# Recognition of a DUF2190 family protein by a helical minibinder

A leucine on a strand of the target, a DUF2190 family protein, marked the site in this study, with two phenylalanines and several acidic side chains around it. The binder was a helical protein of 69 residues. All structures and outcomes described here were computed, and none was measured at the bench.

Target sequence: MAKNYAQDGKTIPLVNSGATDIQSGDPVVVGKLIAVAITDIPAGDTGDGFTEGVFLLPKVSADAVTAGAQVYLKDGKIQTDETDAVAAGIAWEDAPANTTVVEVKINV

Starting binder: MKKYSYEEMVRFMREEFAKRGVPFDEDRFYRTSPMYQAGLGTLEDAERNIDRWVAMYAEIAEARMKKAQ

Structure prediction before any mutation:
């Protein structure tokens, strides 16, 4: 029996070391993955984030995204360009240019 | 501290979207709301977020209408 099992990996601790509050539903970079804040996390506090699931996340307005596309998180927004961004997962639905949100299945 | 069932949260969402004249896409809510599906949601959390959710859903609905033209 494995003594090092801690949990199923569906959530991860989120330390808000920034100057502003994280709101419930915000995407947050954690190293090479992203998490979605479960609750509001005031600056200086620790909360939890989901590491699995489909979420409506902010998107760079100019980017057109098709369902099934690999997408990336940078500066709190989903984008199609991987440059200086963290892989967020797969777009779960089309999101045309000039829209500001996209469904993403995270960390896939 | 009281948790609301998924059905109670859907009722809240229907009422609040109706007040604002925005269609409530229940399938979208189901697939993007793991906390509420698990029965872990509270009315307080939903009240803090409702304006943002309505705006997101309204934008998506508008974009779908444009795509269908």
């Amino acid at each position: 029996m494995a003594k090092n099992y801690a949990q199923d990996g569906k959530t991860i601790p989120l330390v808000n070391s920034g100057a502003t509050d994280i709101q419930s539903g915000d995407p947050v970079v954690v190293g090479k993955l992203i998490a979605v804040a479960i609750t509001d996390i005031p600056a200086g506090d620790t909360g939890d984030g989901f590491t699995e699931g489909v979420f409506l996340l902010p998107k760079v307005s100019a980017d057109a995204v098709t369902a099934g596309a690999q997408v990336y998180l940078k500066d709190g927004k989903i984008q199609t360009d991987e440059t200086d961004a963290v892989a967020a997962g797969i777009a779960w639905e089309d999101a045309p240019a000039n829209t500001t949100v996209v469904e993403v299945k995270i960390n896939v | 501290m009281k948790k609301y069932s998924y059905e109670e949260m859907v009722r809240f969402m229907r009422e609040e979207f109706a007040k604002r004249g925005v269609p409530f896409d229940e399938d979208r809510f189901y697939r993007t709301s793991p906390m509420y599906q698990a029965g872990l949601g509270t009315l307080e959390d939903a009240e803090r977020n409702i304006d943002r959710w309505v705006a997101m859903y309204a934008e998506i609905a508008e974009a779908r209408m444009k795509k269908a033209q």

Initially, binder Met56, Tyr57 and Ile60 covered that leucine, target Leu56. Binder Thr32, Pro34 and Met35 met the patch around target Phe50 and Phe55, while basic side chains paired with the target's carboxylates. Each variant was compared with the parent sequence, meaning the best design up to that point.

## R28E+R64Y

Our calculations indicated that R28E+R64Y disfavored complex formation. Binder Arg28 in helix 2 had formed salt bridges with target Glu93 and Glu103, and binder Arg64 in helix 4 with Glu93. The variant had no reliable pose, plausibly because it removed both cations and brought a carboxylate to an acidic surface.

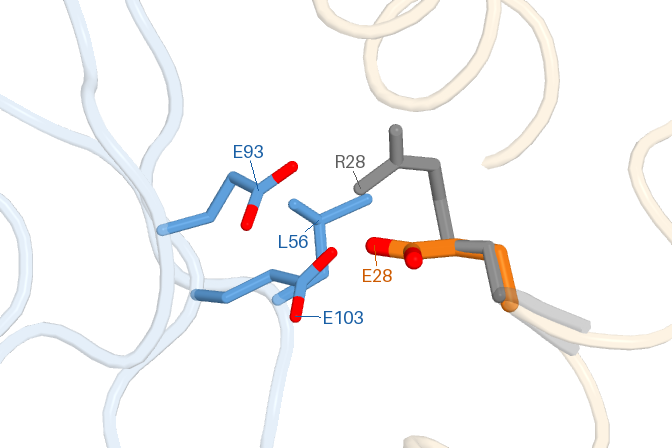
R28E beside target Leu56, Glu93 and Glu103, with the old side chain gray, the new one orange and target residues blue. In every panel, a dashed line is a polar contact in that particular model; a bond that most other predictions lack is treated as absent in the text.

## R52K+E59R

With R52K+E59R introduced, the predicted verdict for binding was impairment. In helix 4, Arg52 had only grazed target Gln23 and Ser24, whereas Glu59 had rested against target Thr99 and hydrogen-bonded to Thr100. The variant could not be placed with confidence. Arginine cannot replace a carboxylate as a hydrogen-bond acceptor, which may have contributed.

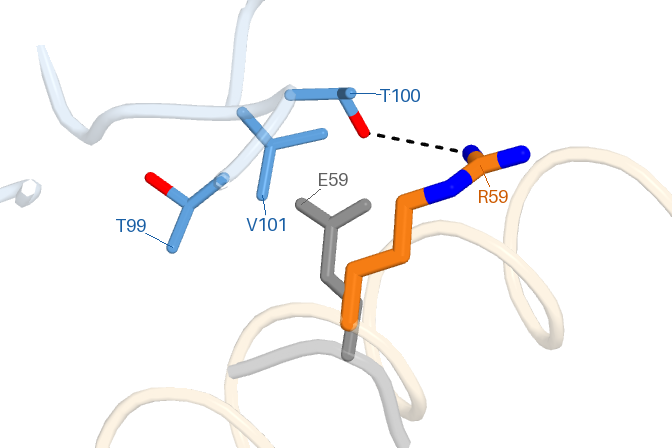
E59R with target Thr99, Thr100 and Val101.

## N49Y+R64K

For N49Y+R64K, modelled binding got worse. Asn49 in helix 4 had made no persistent target contact, Arg64 had paired with target Glu93, and the variant's position was uncertain. Lysine kept the charge, so its shorter reach or the bulk of tyrosine may have been responsible.

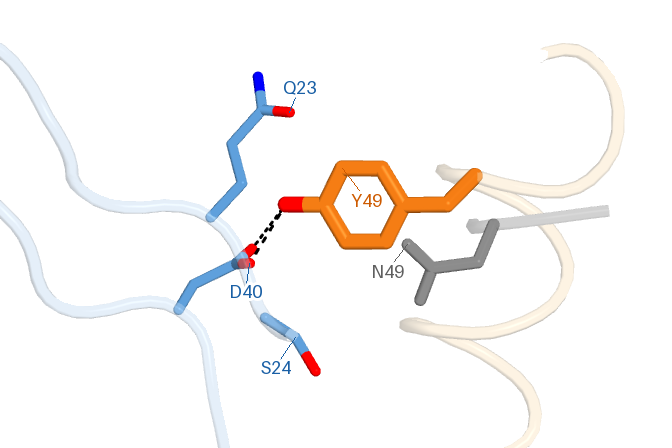
N49Y with target Gln23, Ser24 and Asp40.

## T32M+R48H

Predicted affinity following T32M+R48H decreased relative to the parent sequence. Thr32 in helix 2 had nestled against target Val54, Phe55 and Glu103, and Arg48 in helix 4 had paired with target Asp40. No dependable complex emerged. Methionine may have crowded the first site, while a mostly neutral histidine would poorly sustain the salt bridge.

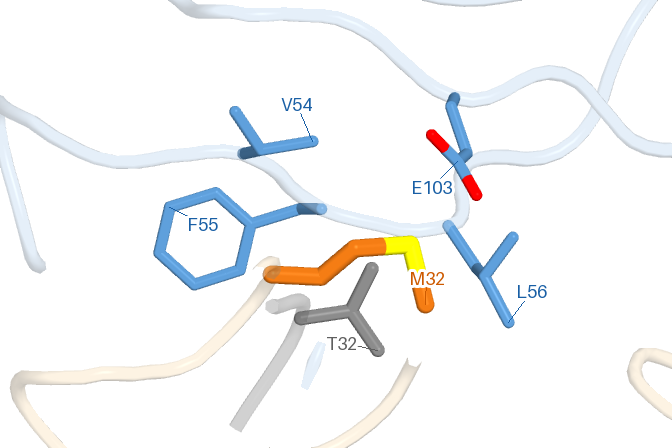
T32M with target Val54, Phe55, Leu56 and Glu103.

## K19R+R28M

The sequence containing K19R+R28M was predicted to bind more loosely, and its orientation was unresolved. Lys19 in helix 1 had no lasting target contact, so the loss of binder Arg28's bridges to target Glu93 and Glu103 was the more obvious change. Any cost of that loss, however, could have depended on the surrounding sequence.

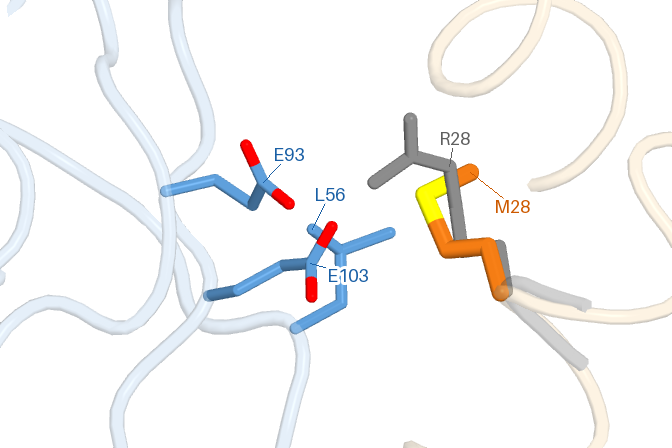
R28M with target Leu56, Glu93 and Glu103.

## E15A+W53N

Calculations indicated that E15A+W53N strongly favored complex formation, and this variant became the parent sequence. Neither position 15 in helix 1 nor position 53 in helix 4 touched the target consistently, before or after. Elsewhere, binder Leu40 gained contact with target Ile38 and Phe50, binder Arg31 shifted its packing from target Glu103 to Val54, and binder Ala63 left target Pro96.

Removing a bulky tryptophan may have let the helices settle differently, and alanine may have stabilized helix 1. The effect appeared indirect, and neither substitution could be credited alone.

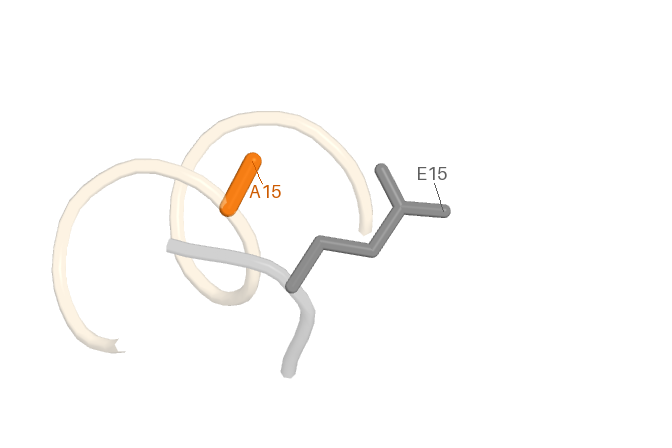
E15A, with no target residue near enough to be drawn.

## G41L+I60A

On introducing G41L+I60A, the computed verdict was severe impairment of binding. Loop residue Gly41 had no regular target contact, while Ile60 in helix 4 had covered target Leu56 and Val101. The variant lacked a credible pose. Alanine offered less nonpolar surface, but leucine might instead have strained a loop that relied on glycine's flexibility.

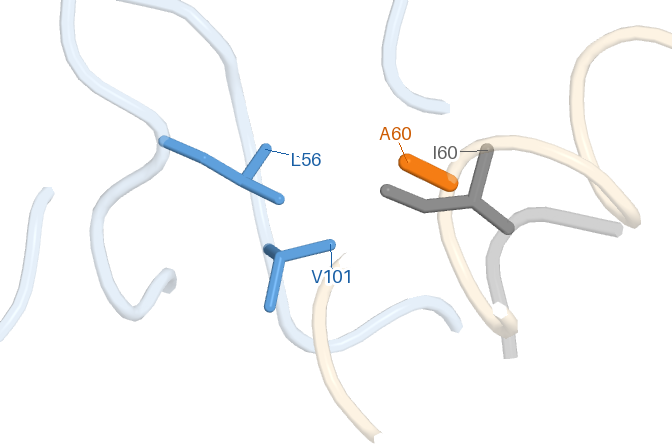
I60A with target Leu56 and Val101.

## L40A+N49F

When it came to L40A+N49F, predicted binding got much worse, with no well-defined complex. In the parent sequence, loop residue Leu40 lay against target Ile38 and Phe50, and binder Asn49 now hydrogen-bonded to target Gln23 and Asp40. Alanine would shrink the hydrophobic contact, and phenylalanine could not supply those hydrogen bonds.

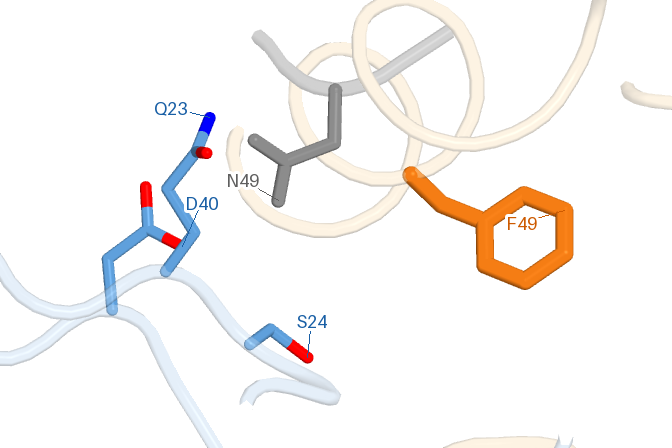
N49F, laid onto the parent's pose, with target Gln23, Ser24 and Asp40.

## N49I+M56L

Computed affinity following N49I+M56L decreased sharply, and the binder's placement became doubtful. Isoleucine removed the amide that had bonded to target Gln23 and Asp40. Met56 in helix 4 had lain across target Leu56 and Val101, where a branched leucine may have fitted less well than flexible methionine.

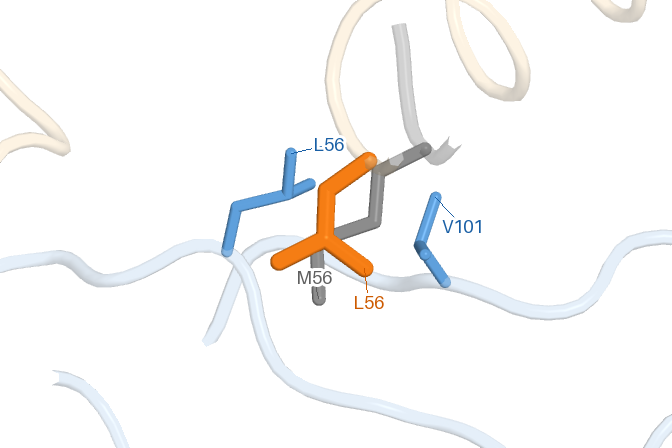
M56L with target Leu56 and Val101.

## R28M+N53Q

The sequence containing R28M+N53Q was expected to bind far more loosely. Binder Met28 touched target Glu103 but lacked arginine's bridges to it and to Glu93, while Gln53, like Asn53, made no stable contact. Binder Arg64 gained a bridge to target Glu103, and binder Arg31 and Arg48 lost packing against target Val54 and Asp40, respectively. These changes did not readily explain so large a decline.

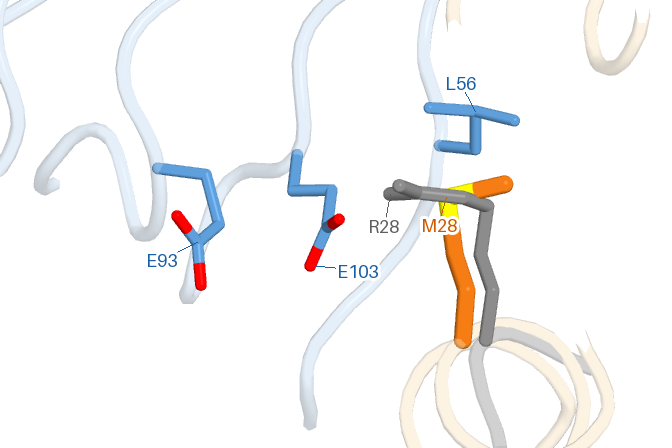
R28M near target Leu56, Glu93 and Glu103.

## Y57E+I60S

Our calculations indicated that Y57E+I60S strongly disfavored complex formation, leaving no trustworthy pose. Both helix 4 residues had covered target Leu56, and Ile60 had also reached target Val101. Polar replacements probably eroded this hydrophobic cover, and glutamate added negative charge near target Glu93.

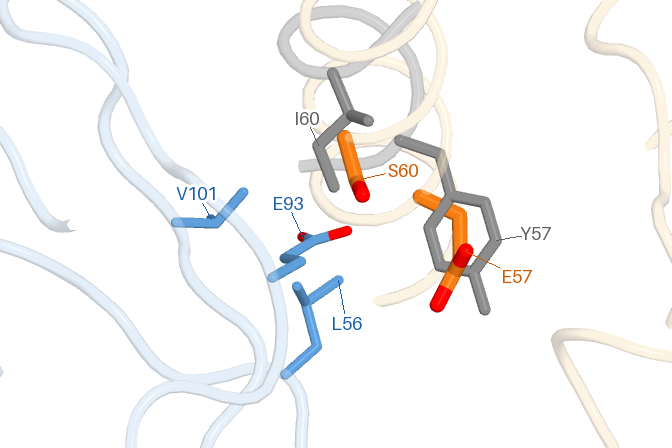
Y57E and I60S with target Leu56, Glu93 and Val101.

## R31W+R48Y

With R31W+R48Y, the predicted result was severely impaired binding. Arg31 in helix 2 had touched target Val54 and bridged to Glu93 and Glu103, while binder Arg48 had paired with target Asp40. The variant found no convincing position, consistent with uncharged aromatic rings being unable to replace these ion pairs.

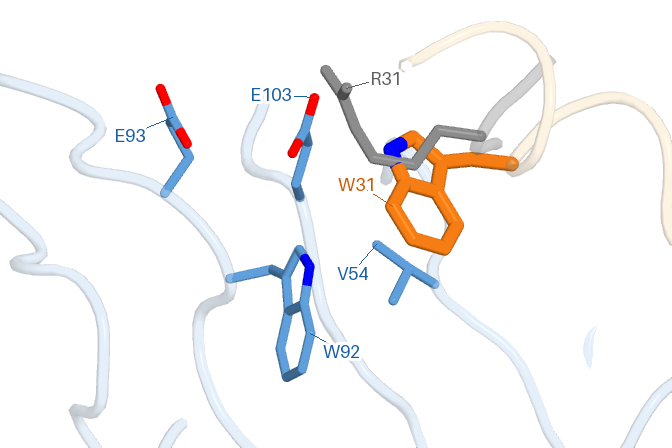
R31W with target Val54, Trp92, Glu93 and Glu103.

## R28M+I60A

For R28M+I60A, modelled binding got better, and both substitutions joined the parent sequence. Binder position 28 exchanged its salt bridges for packing against target Glu103, and Ala60 kept contact with target Leu56 but not Val101. Binder Met56 additionally reached target Leu57, while binder Arg31 and Arg48 lost their packing against target Val54 and Asp40.

The smaller alanine may have let helix 4 sit closer. Each substitution had previously appeared in poorer variants, suggesting that its effect depended on context or that its earlier partners had done the harm.

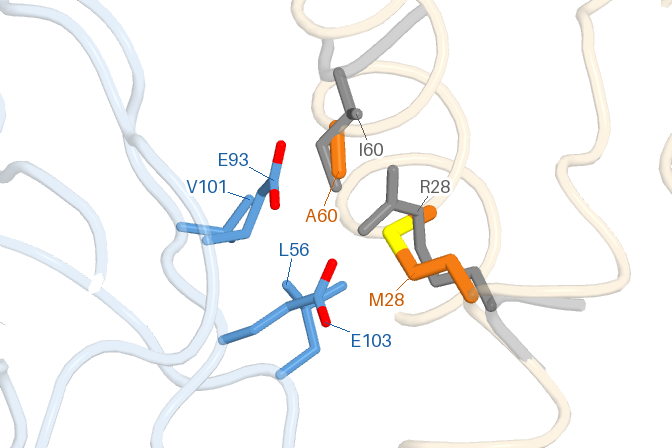
R28M and I60A with target Leu56, Glu93, Val101 and Glu103.

## T32W+R64N

Expected affinity following T32W+R64N fell steeply, and no reliable arrangement remained. Binder Thr32 had fitted among target Val54, Phe55, Leu56 and Glu103, a space probably too small for tryptophan. Asparagine at binder position 64 also removed the charge that had paired with target Glu93.

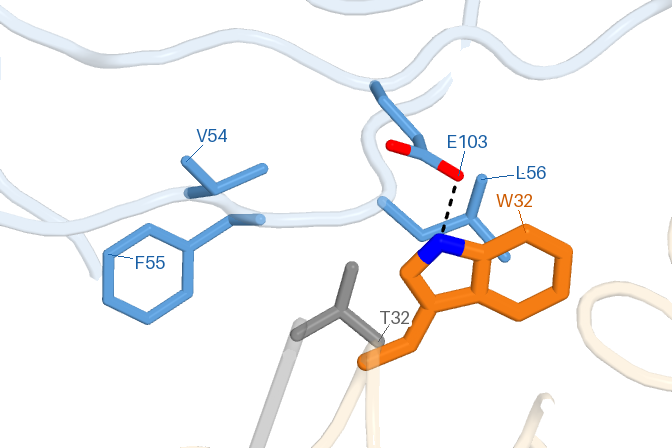
T32W with target Val54, Phe55, Leu56 and Glu103.

## N53K+A60E

The sequence containing N53K+A60E was predicted to bind much more loosely, and it adopted a different pose. Binder Lys53 formed bridges to target Glu93 and Glu103, where asparagine had made no lasting contact, but Glu60 lost alanine's contact with target Leu56. The new ion pairs apparently did not compensate for disturbing the nonpolar fit.

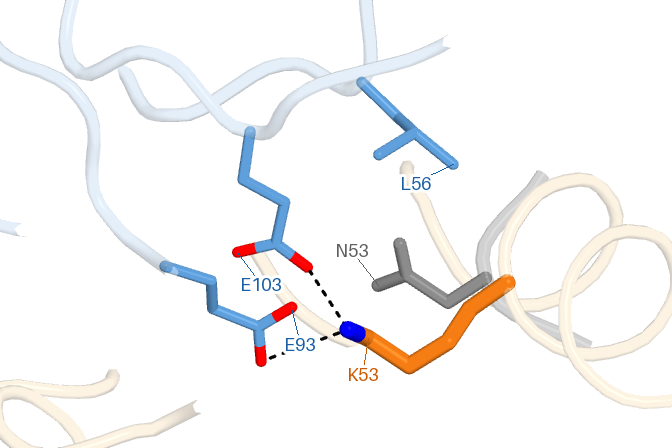
N53K, with the old binder laid onto the new pose, beside target Leu56, Glu93 and Glu103.

## R52L+M56A

Once R52L+M56A was introduced, the computed verdict was a large loss of binding, with no secure pose. In the parent sequence, Arg52 hydrogen-bonded to target Gln23 and the Ser24 backbone and paired with Asp26. Binder Met56 spanned target Leu56, Leu57 and Val101. The substitutions presumably removed a polar and a hydrophobic anchor together.

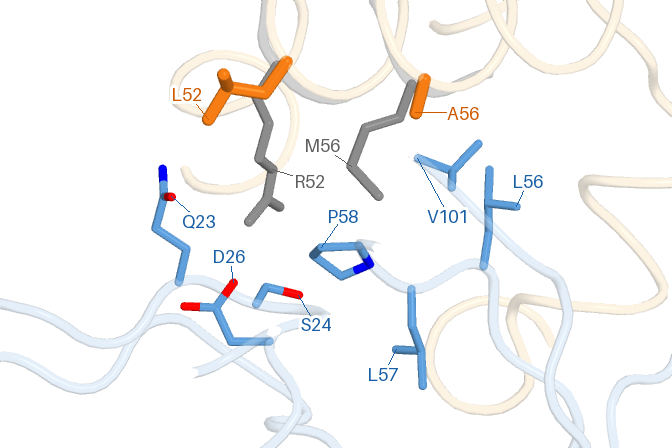
R52L and M56A, laid onto the parent's pose, with target Gln23, Ser24, Asp26, Leu56, Leu57, Pro58 and Val101.

## N49S+R64D

Calculations indicated that N49S+R64D greatly disfavored complex formation, and the bound geometry was uncertain. Serine may have been too short to preserve binder Asn49's hydrogen bonds to target Gln23 and Asp40. Aspartate would have turned binder Arg64's attraction to target Glu93 into repulsion.

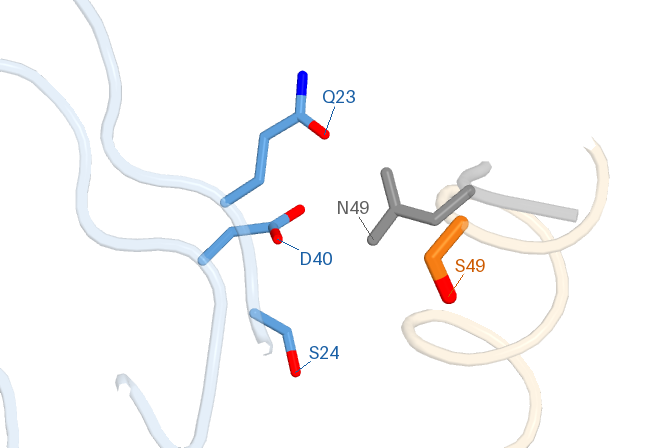
N49S with target Gln23, Ser24 and Asp40.

## The design with E15A+R28M+W53N+I60A

The best design carried E15A+R28M+W53N+I60A. It was predicted to bind far better than the starting binder, with a confidently modelled interface.

Final binder: MKKYSYEEMVRFMRAEFAKRGVPFDEDMFYRTSPMYQAGLGTLEDAERNIDRNVAMYAEAAEARMKKAQ

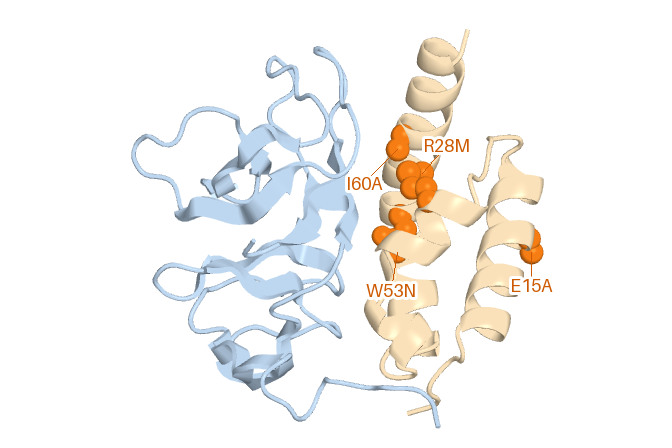
The final complex, with the target pale blue, the binder pale orange and side chains differing from the start as orange spheres.

## What the target favored

The predictions favored nonpolar cover over target Leu56, supplied by the binder's flexible Met56, aromatic Tyr57 and small Ala60. Binder Pro34, Met35 and Leu40 covered target Phe50, with a compact Thr32 against target Val54 and Phe55. Methionine served at binder position 28 when paired with Ala60, and Ala15 with Asn53 was favored without steady target contact.

Around this center, the preferred side chains were polar. Binder Asn49 and Arg52 hydrogen-bonded to target Gln23, and binder Glu59 to target Thr100. Binder Arg31, Arg48, Arg52, Arg64 and Lys67 paired with target Glu103, Asp40, Asp26, Glu93 and Asp94, respectively.

The predictions disfavored variants with bulk at binder position 32, acids facing target Leu56 or Glu93, or replacements of binder Arg48, Asn49, Arg52, Met56 or Arg64. Because substitutions always came in pairs, these preferences at single positions remained inferences.